Our target is a polyhydroxyalkanoic acid system family protein from Hyphomicrobiales. The site is a face of strands carrying K45, H48, D50, D65, R72 and E74, bordered by loops that include P4, F67, D69 and S76.

The target sequence: MAQPIVVTVSHSLGAAEAQRRIARGLEKGKTELSAVFSAFEADWKANHADLRLVALHQQVTAGLDVFDDVVRVEVSLPWYLSALQDKIAGVLKRQSEKALQIGQG

The starting binder, a 115-residue nanobody: QVQLVESGGALVQPGGSLRLSCAASGFTISSYFMRWYRQAPGKEREWVAGMDTDSRYTSYEDSVKGRFTISRDDARNTVYLQMNSLKPEDTAVYYCNVMYDGQYWGQGTQVTVSS

Folding the sequences together gives this model.
């Protein structure tokens, strides 16, 4: 029973500031993201990004949406990557939290 | 089998309105983030609007804000895009999208805005 991975991170920054930080964090956080993903690209339009990720040599797609009080990442995994579900969710959550912090980290 | 079927596209004059429908089957839309994309002739498909599972979180591409409204009817398993104040640059094939156990698209519905 494969299900999409859904990661949500609460914040109080407002959508514009959160989007700026997430976009900047994706550029700066490549090293930690490479622990799971060998590649990732983001195609931004307003507060939404289409993400193209590579894990174990397979392309994985994700949607990232930035709202006033939450950032949501939704990842669709093929069944043969389901063993990585918790690791992928953990990395995405940690990187999103790191990017959203204001002088707190 | 996940299936998305868009309908409601038509030829309309500038300033007109249309409501697009996306009927879903094979899954229950209430648990998924539903999205609309569009593709104009000679361009890449681009995101237009999205709606979270509880309808509190909606987002729109800048050029459609205030004119387009995404909504859904969970009982009919259908997502809608209400398009008002239509402009020629809104001319495109409109696609419904969901990430379930893969990324799924409908066949699209043609919207043409021309006088």
């Amino acid at each position: 029973m494969a299900q999409p991975i859904v990661v949500t991170v609460s914040h109080s920054l407002g959508a514009a500031e959160a989007q700026r930080r997430i976009a900047r964090g994706l550029e700066k956080g490549k090293t930690e993201l490479s622990a799971v993903f060998s590649a990732f690209e983001a195609d931004w339009k307003a507060n939404h990004a289409d993400l193209r990720l590579v894990a174990l040599h397979q392309q994985v797609t994700a949607g990232l949406d930035v709202f006033d009080d939450v950032v949501r990442v939704e990842v669709s995994l093929p069944w043969y990557l389901s063993a990585l579900q918790d690791k992928i969710a953990g990395v995405l959550k940690r990187q999103s939290e790191k990017a959203l912090q204001i002088g707190q980290g | 089998q996940v299936q998305l079927v868009e309908s409601g596209g038509a030829l309309v004059q500038p300033g007109g309105s249309l409501r697009l429908s996306c009927a879903a089957s094979g899954f229950t839309i209430s648990s998924y983030f539903m999205r609309w994309y569009r593709q104009a002739p000679g361009k890449e498909r681009e995101w237009v609007a999205g709606m979270d599972t509880d309808s509190r979180y909606t987002s729109y591409e800048d050029s459609v804000k205030g004119r387009f409204t995404i909504s859904r009817d969970d009982a009919r398993n259908t997502v809608y895009l209400q398009m008002n104040s239509l402009k020629p640059e809104d001319t495109a094939v409109y696609y419904c999208n969901v990430m379930y156990d893969g990324q799924y698209w409908g066949q699209g519905t043609q919207v043409t805005v021309s006088s």

We number each chain sequentially, without an antibody scheme. Nothing here is measured: every structure and every effect on binding is computed.

At the start, the binder's R35 forms salt bridges with target D65 and E74, its D52 with target R72, and its E46 with target K45. Framework Y37 and W47 meet target D50 and H48, while the binder's three CDR loops supply further packing.

## Positions 52 and 57

The D52→E/Y57→K change leaves predicted affinity about where it starts. In CDR2, the longer glutamate keeps the salt bridge to target R72 and reaches target F67. Lysine still lies against target F67 and V70, and trades tyrosine's hydrogen bond to target D69 for a salt bridge. We keep the starting design.

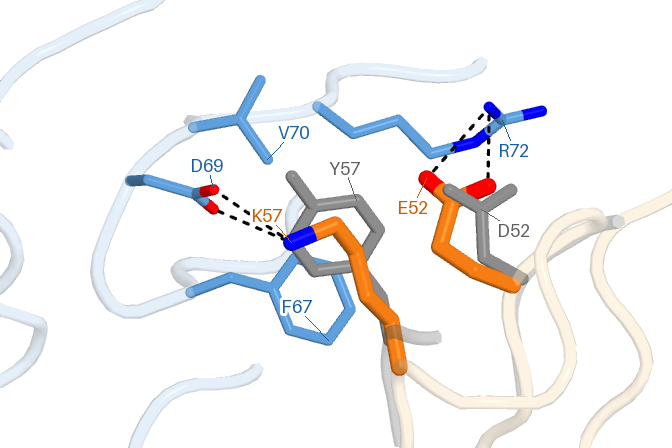
D52→E/Y57→K beside target F67, D69, V70 and R72, with old side chains gray, new ones orange and target residues blue. The close-ups each come from a single predicted structure, whose polar contacts are dashed; the text goes by what most predictions agree on, which may be fewer bonds.

## Positions 32 and 100

We would expect Y32→L/Y100→R to bind far more tightly. Leucine in CDR1 rests on target P4 as tyrosine does, and arginine in CDR3 only grazes the target's N-terminus and S76. Nearby, binder F33 gains target V6, and binder D101 makes a backbone hydrogen bond to target S76. The benefit may be indirect, and we cannot assign it to either mutation. This becomes the best design so far.

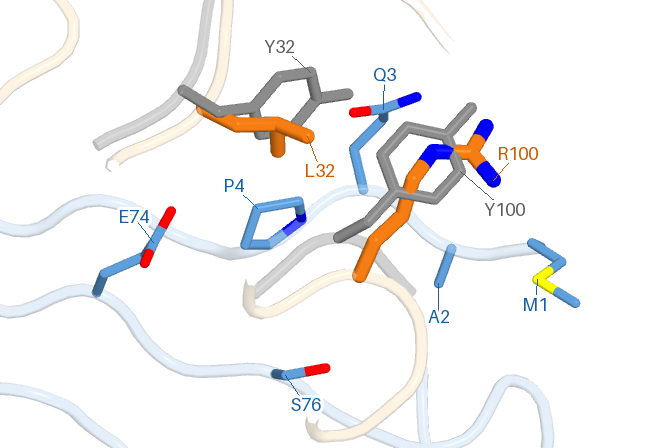
Y32→L/Y100→R with target M1 to P4, E74 and S76.

## Positions 57 and 101

The Y57→Q/D101→E substitutions sharply reduce predicted affinity. Glutamine still hydrogen-bonds to target D69 but loses tyrosine's packing on D69 and V70. Glutamate at 101 preserves the backbone bond to target S76. The missing ring is a plausible cause, though binder L32 and F33 also lose contacts. We keep neither mutation.

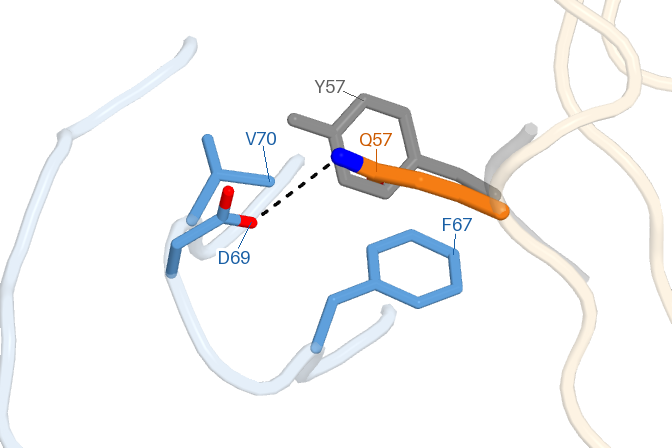
Y57→Q beside target F67, D69 and V70.

## Positions 32 and 102

Under L32→Y/G102→E, computed affinity hardly moves. Tyrosine only brushes target P4, and glutamate loses glycine's backbone bond to target S76. Binder F33 shifts from target V6 and E74 toward D65 and F67, which may compensate. The best design so far stands.

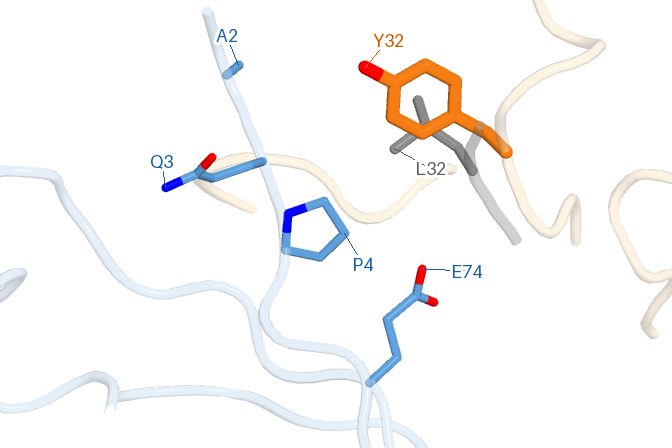
L32→Y near target A2, Q3, P4 and E74.

## Positions 59 and 104

Set against the best design so far, S59→L/Y104→F is predicted to be a roughly equivalent binder. In CDR2, leucine packs against target N47, D65 and F67, where serine makes only glancing contact. Neither ring at 104 steadily meets the target. The added packing brings no net gain, perhaps because binder L32 and F33 lose contacts, and we move on without it.

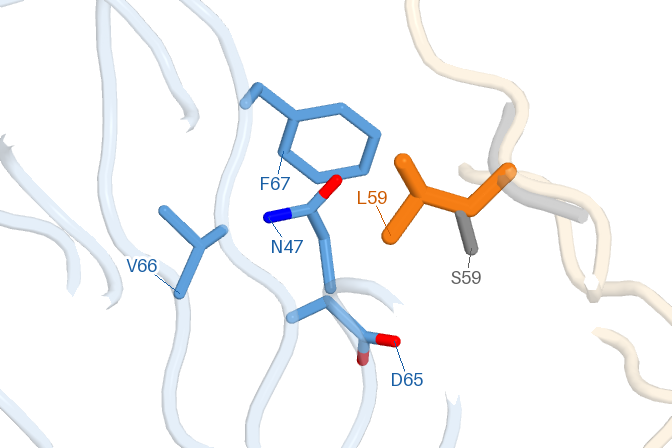
S59→L beside target N47, D65, V66 and F67.

## Positions 32 and 57

The L32→I/Y57→H change decreases predicted affinity. Isoleucine, branched closer to the backbone than leucine, loses target P4. Histidine holds target F67 and the hydrogen bond to D69, but its smaller ring misses V70. Either loss could matter, and both mutations are dropped.

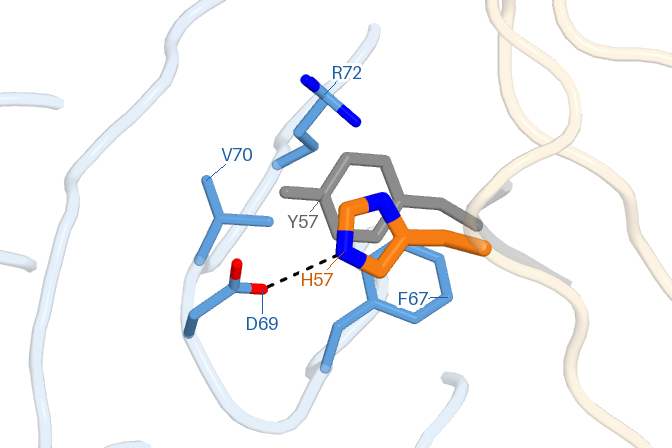
Y57→H with target F67, D69, V70 and R72.

## Positions 33 and 100

We would expect F33→E/R100→Y to bind far more weakly. No reliable complex emerges, so we have no new contacts to read. Binder F33 ordinarily packs on target V6, R72 and E74, and an acid placed near E74 could be repelled. Losing the peripheral arginine may also contribute. We discard the pair.

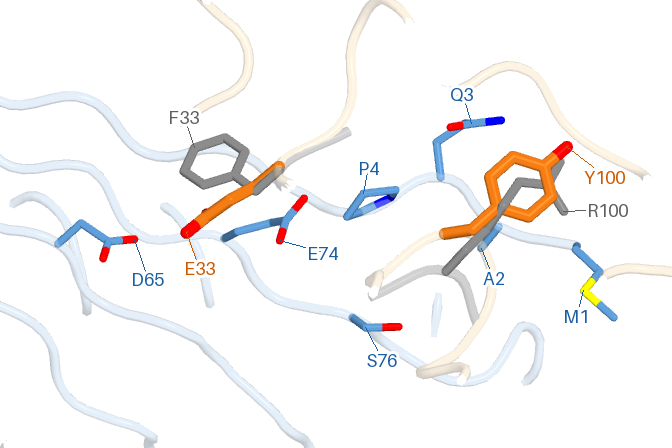
F33→E/R100→Y laid onto the earlier design's pose, near target P4, D65, E74 and S76.

## Positions 32 and 99

The L32→Y/M99→L substitutions enhance predicted affinity. Tyrosine sits on target P4, and leucine in CDR3 covers the same target T61, A62, E74 and S76 as methionine. Binder R35 regains target H48, and binder R100 takes over from D101 in bonding to target S76. The less flexible leucine may settle the loop, though neither mutation is tested alone. Both enter the best design so far.

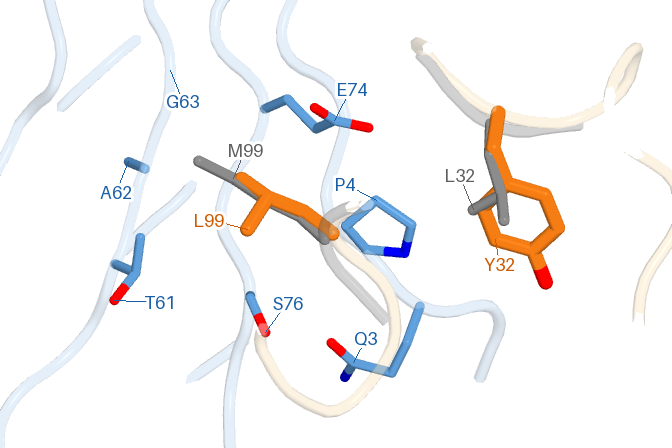
L32→Y/M99→L with target P4, T61, A62, E74 and S76.

## Positions 35 and 102

Under R35→T/G102→R, computed affinity falls steeply, and the binder's placement becomes uncertain. Short, neutral threonine cannot replace arginine's salt bridges to target D65 and E74. That is a likely explanation, although a bulky arginine at 102 could also disturb the backbone bond to target S76. Neither is retained.

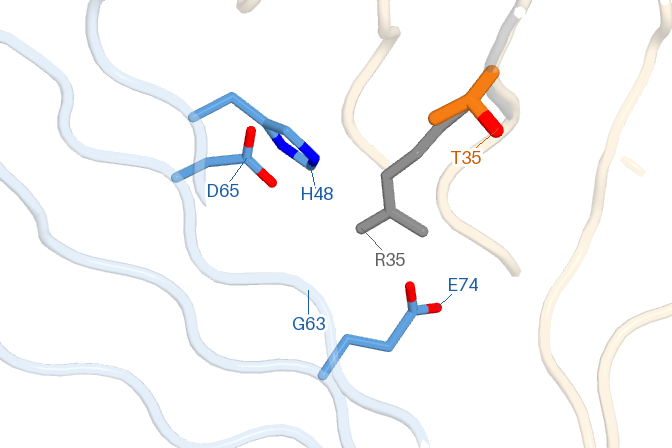
R35→T laid onto the earlier design's pose, with target H48, G63, D65 and E74.

## Positions 53 and 103

T53→Q/Q103→N is predicted to be a much weaker binder than the best design so far. Position 53, in CDR2, only skims target R72 before and after, while asparagine in CDR3 gains a backbone bond to target S76. Binder F33 and L99 lose target V6 and T61, respectively, but the contacts do not explain so large a drop. We leave this pair behind.

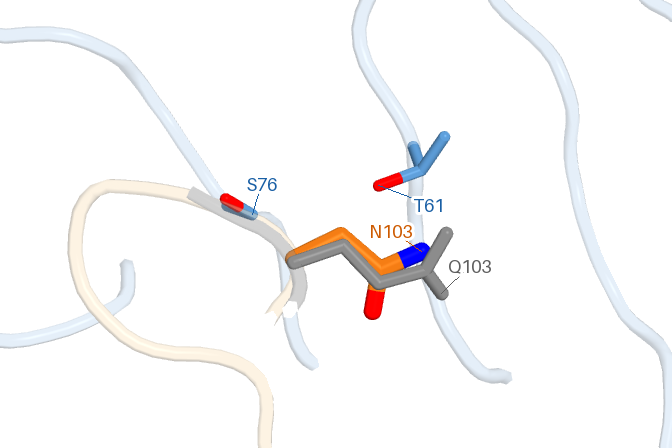
Q103→N near target T61 and S76.

## Positions 33 and 100

The F33→S/R100→Y change lowers predicted affinity. Serine hydrogen-bonds to target E74 but gives up the ring's packing on V6, R72 and E74. Binder D52 now sits close to target E74, acid against acid. Tyrosine at 100 keeps the backbone bond to target S76, so the visible damage centers on 33, though both may contribute. We keep neither.

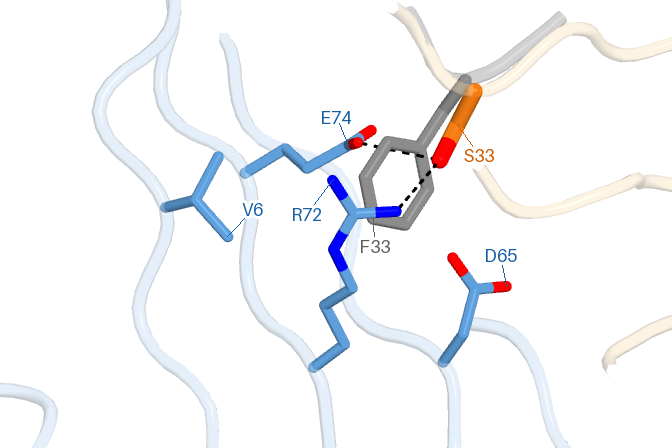
F33→S with target V6, D65, R72 and E74.

## Positions 32 and 57

We would expect Y32→S/Y57→I to bind much more weakly. Little serine loses target P4. Isoleucine retains only target F67, missing V70 and lacking a hydroxyl for D69. Removing both tyrosines probably loosens the interface at two separate places, and the variant is set aside.

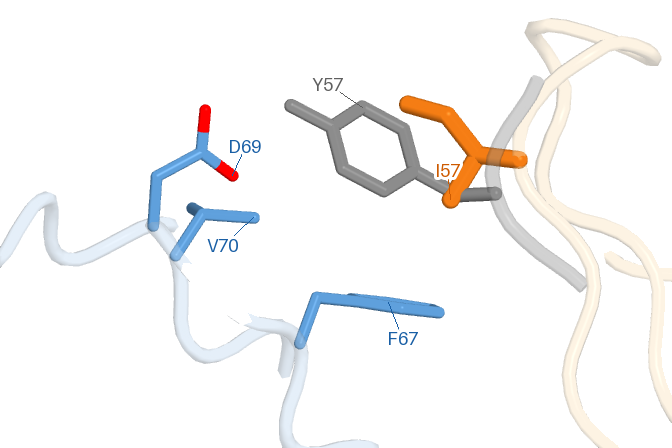
Y57→I beside target F67, D69 and V70.

## Positions 33 and 57

The F33→Y/Y57→F substitutions greatly reduce predicted affinity, leaving no dependable model of the complex. We have merely added one hydroxyl and removed another. The addition might crowd target V6, R72 or E74, while the removal sacrifices the side chain's ability to hydrogen-bond to target D69. We cannot separate these effects, and take neither mutation forward.

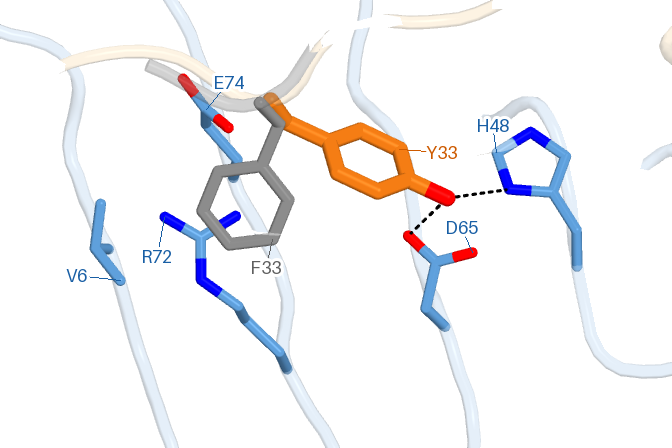
F33→Y with target V6, H48, D65, R72 and E74.

## Positions 33 and 52

Under F33→L/D52→E, computed affinity drops sharply, again without a trustworthy pose. Both original side chains meet target R72. Glutamate at 52 is tolerated in our first variant, so suspicion falls on leucine, which lacks a flat ring, or on the combination. The best design so far is unchanged.

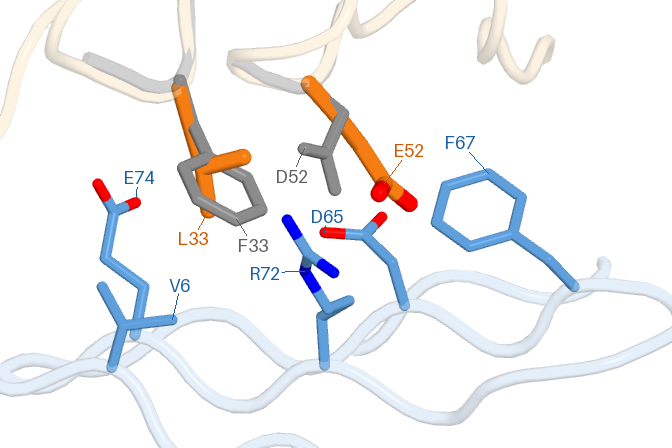
F33→L/D52→E laid onto the earlier design's pose, with target V6, D65, F67, R72 and E74.

## Positions 52 and 57

D52→E/Y57→H is predicted to be a weaker binder than the best design so far. Glutamate maintains the salt bridge to target R72, but histidine once more misses target V70. Binder R35 also comes close to the like-charged target R72. Lysine's reach to V70 may be why our first variant fares differently, although its background differs too. This pair is dropped.

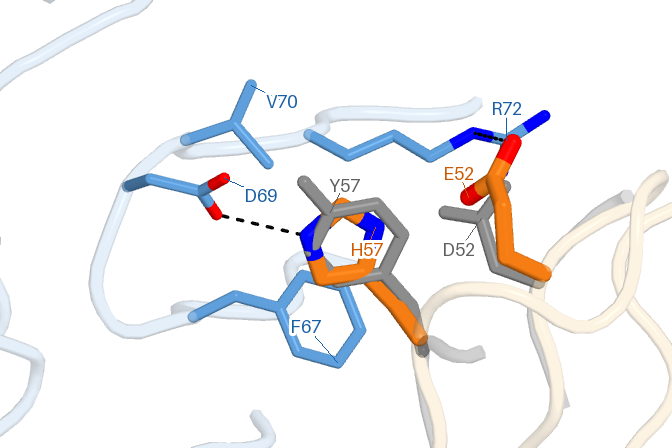
D52→E/Y57→H beside target F67, D69, V70 and R72.

## Positions 33 and 102

The F33→H/G102→H change increases predicted affinity. Histidine 33 packs on target D65 and E74, leaving V6 and R72. A compact, polar ring may suit these acids better than phenylalanine does. Histidine 102 keeps the backbone bond to target S76, and binder D101 regains its own. The credit belongs to the pair, which gives us a new best design so far.

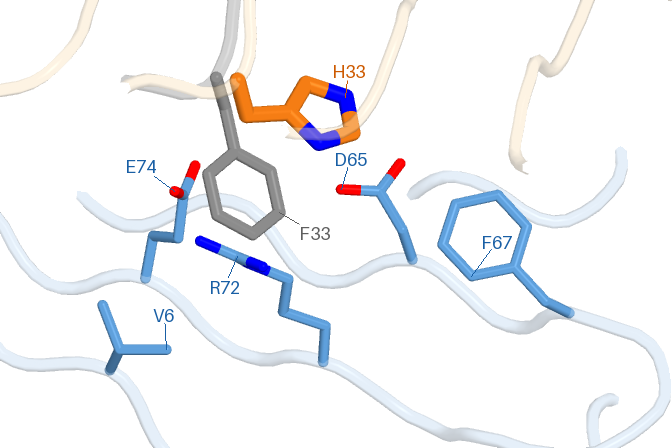
F33→H with target V6, D65, F67, R72 and E74.

## Positions 52 and 102

We would expect D52→Y/H102→N to bind far more weakly. Tyrosine packs on target D65, F67 and R72 and hydrogen-bonds to D65, but the salt bridge to R72 disappears, as does binder R35's bridge to D65. Asparagine preserves the backbone bond to target S76. The extra packing apparently cannot replace the lost charge pairs, and we keep neither mutation.

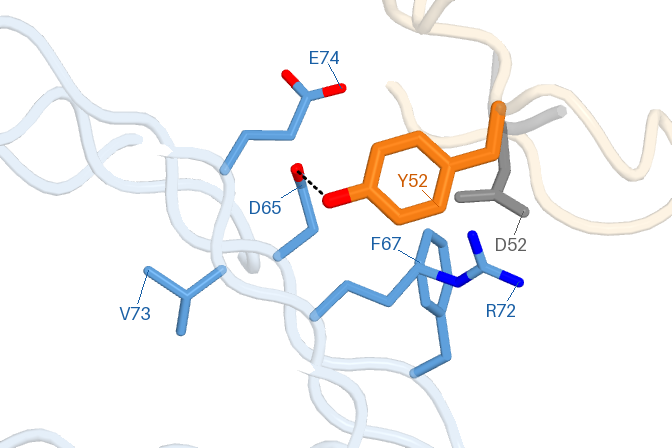
D52→Y with target D65, F67, R72, V73 and E74.

## What this target wants

The best design overall carries F33→H/M99→L/Y100→R/G102→H, with position 32 back at tyrosine. Its modelled interface is confident, and it is predicted to bind far more tightly than the start.

The final sequence: QVQLVESGGALVQPGGSLRLSCAASGFTISSYHMRWYRQAPGKEREWVAGMDTDSRYTSYEDSVKGRFTISRDDARNTVYLQMNSLKPEDTAVYYCNVLRDHQYWGQGTQVTVSS

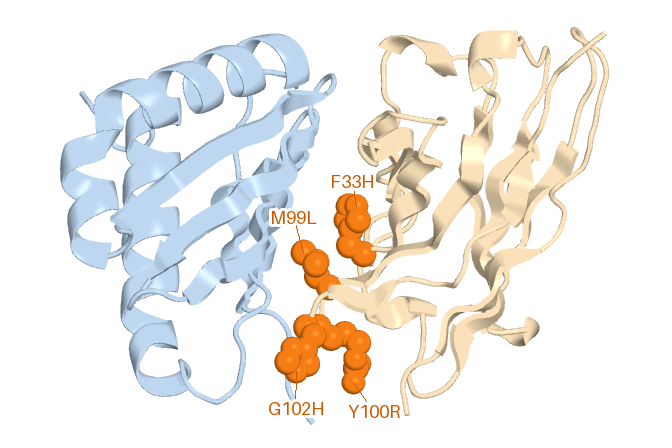
The final complex, with the target pale blue, the binder pale orange and side chains that differ from the start as orange spheres.

Because mutations come in pairs, our lessons about single positions are inferences. The predictions favor matched charges: binder R35 against target D65 and E74, and an acid at binder 52 against target R72. At binder 33 they favor histidine, with phenylalanine workable. Binder 57 appears to need both a polar link to target D69 and packing on F67 and V70, which tyrosine supplies and lysine can approximate.

They also favor tyrosine or leucine at binder 32, against target P4, and a CDR3 with L99, R100 and H102 that packs on target A62 and makes backbone hydrogen bonds to target S76. Framework Y37, E46 and W47 contact the target in both the starting and final designs, but are never varied.

The changes to avoid, by these predictions, are removing the charge at binder 35 or 52, placing glutamate, serine, leucine or tyrosine at 33, and using a side chain at 57 that falls short of target V70 or cannot bond to target D69.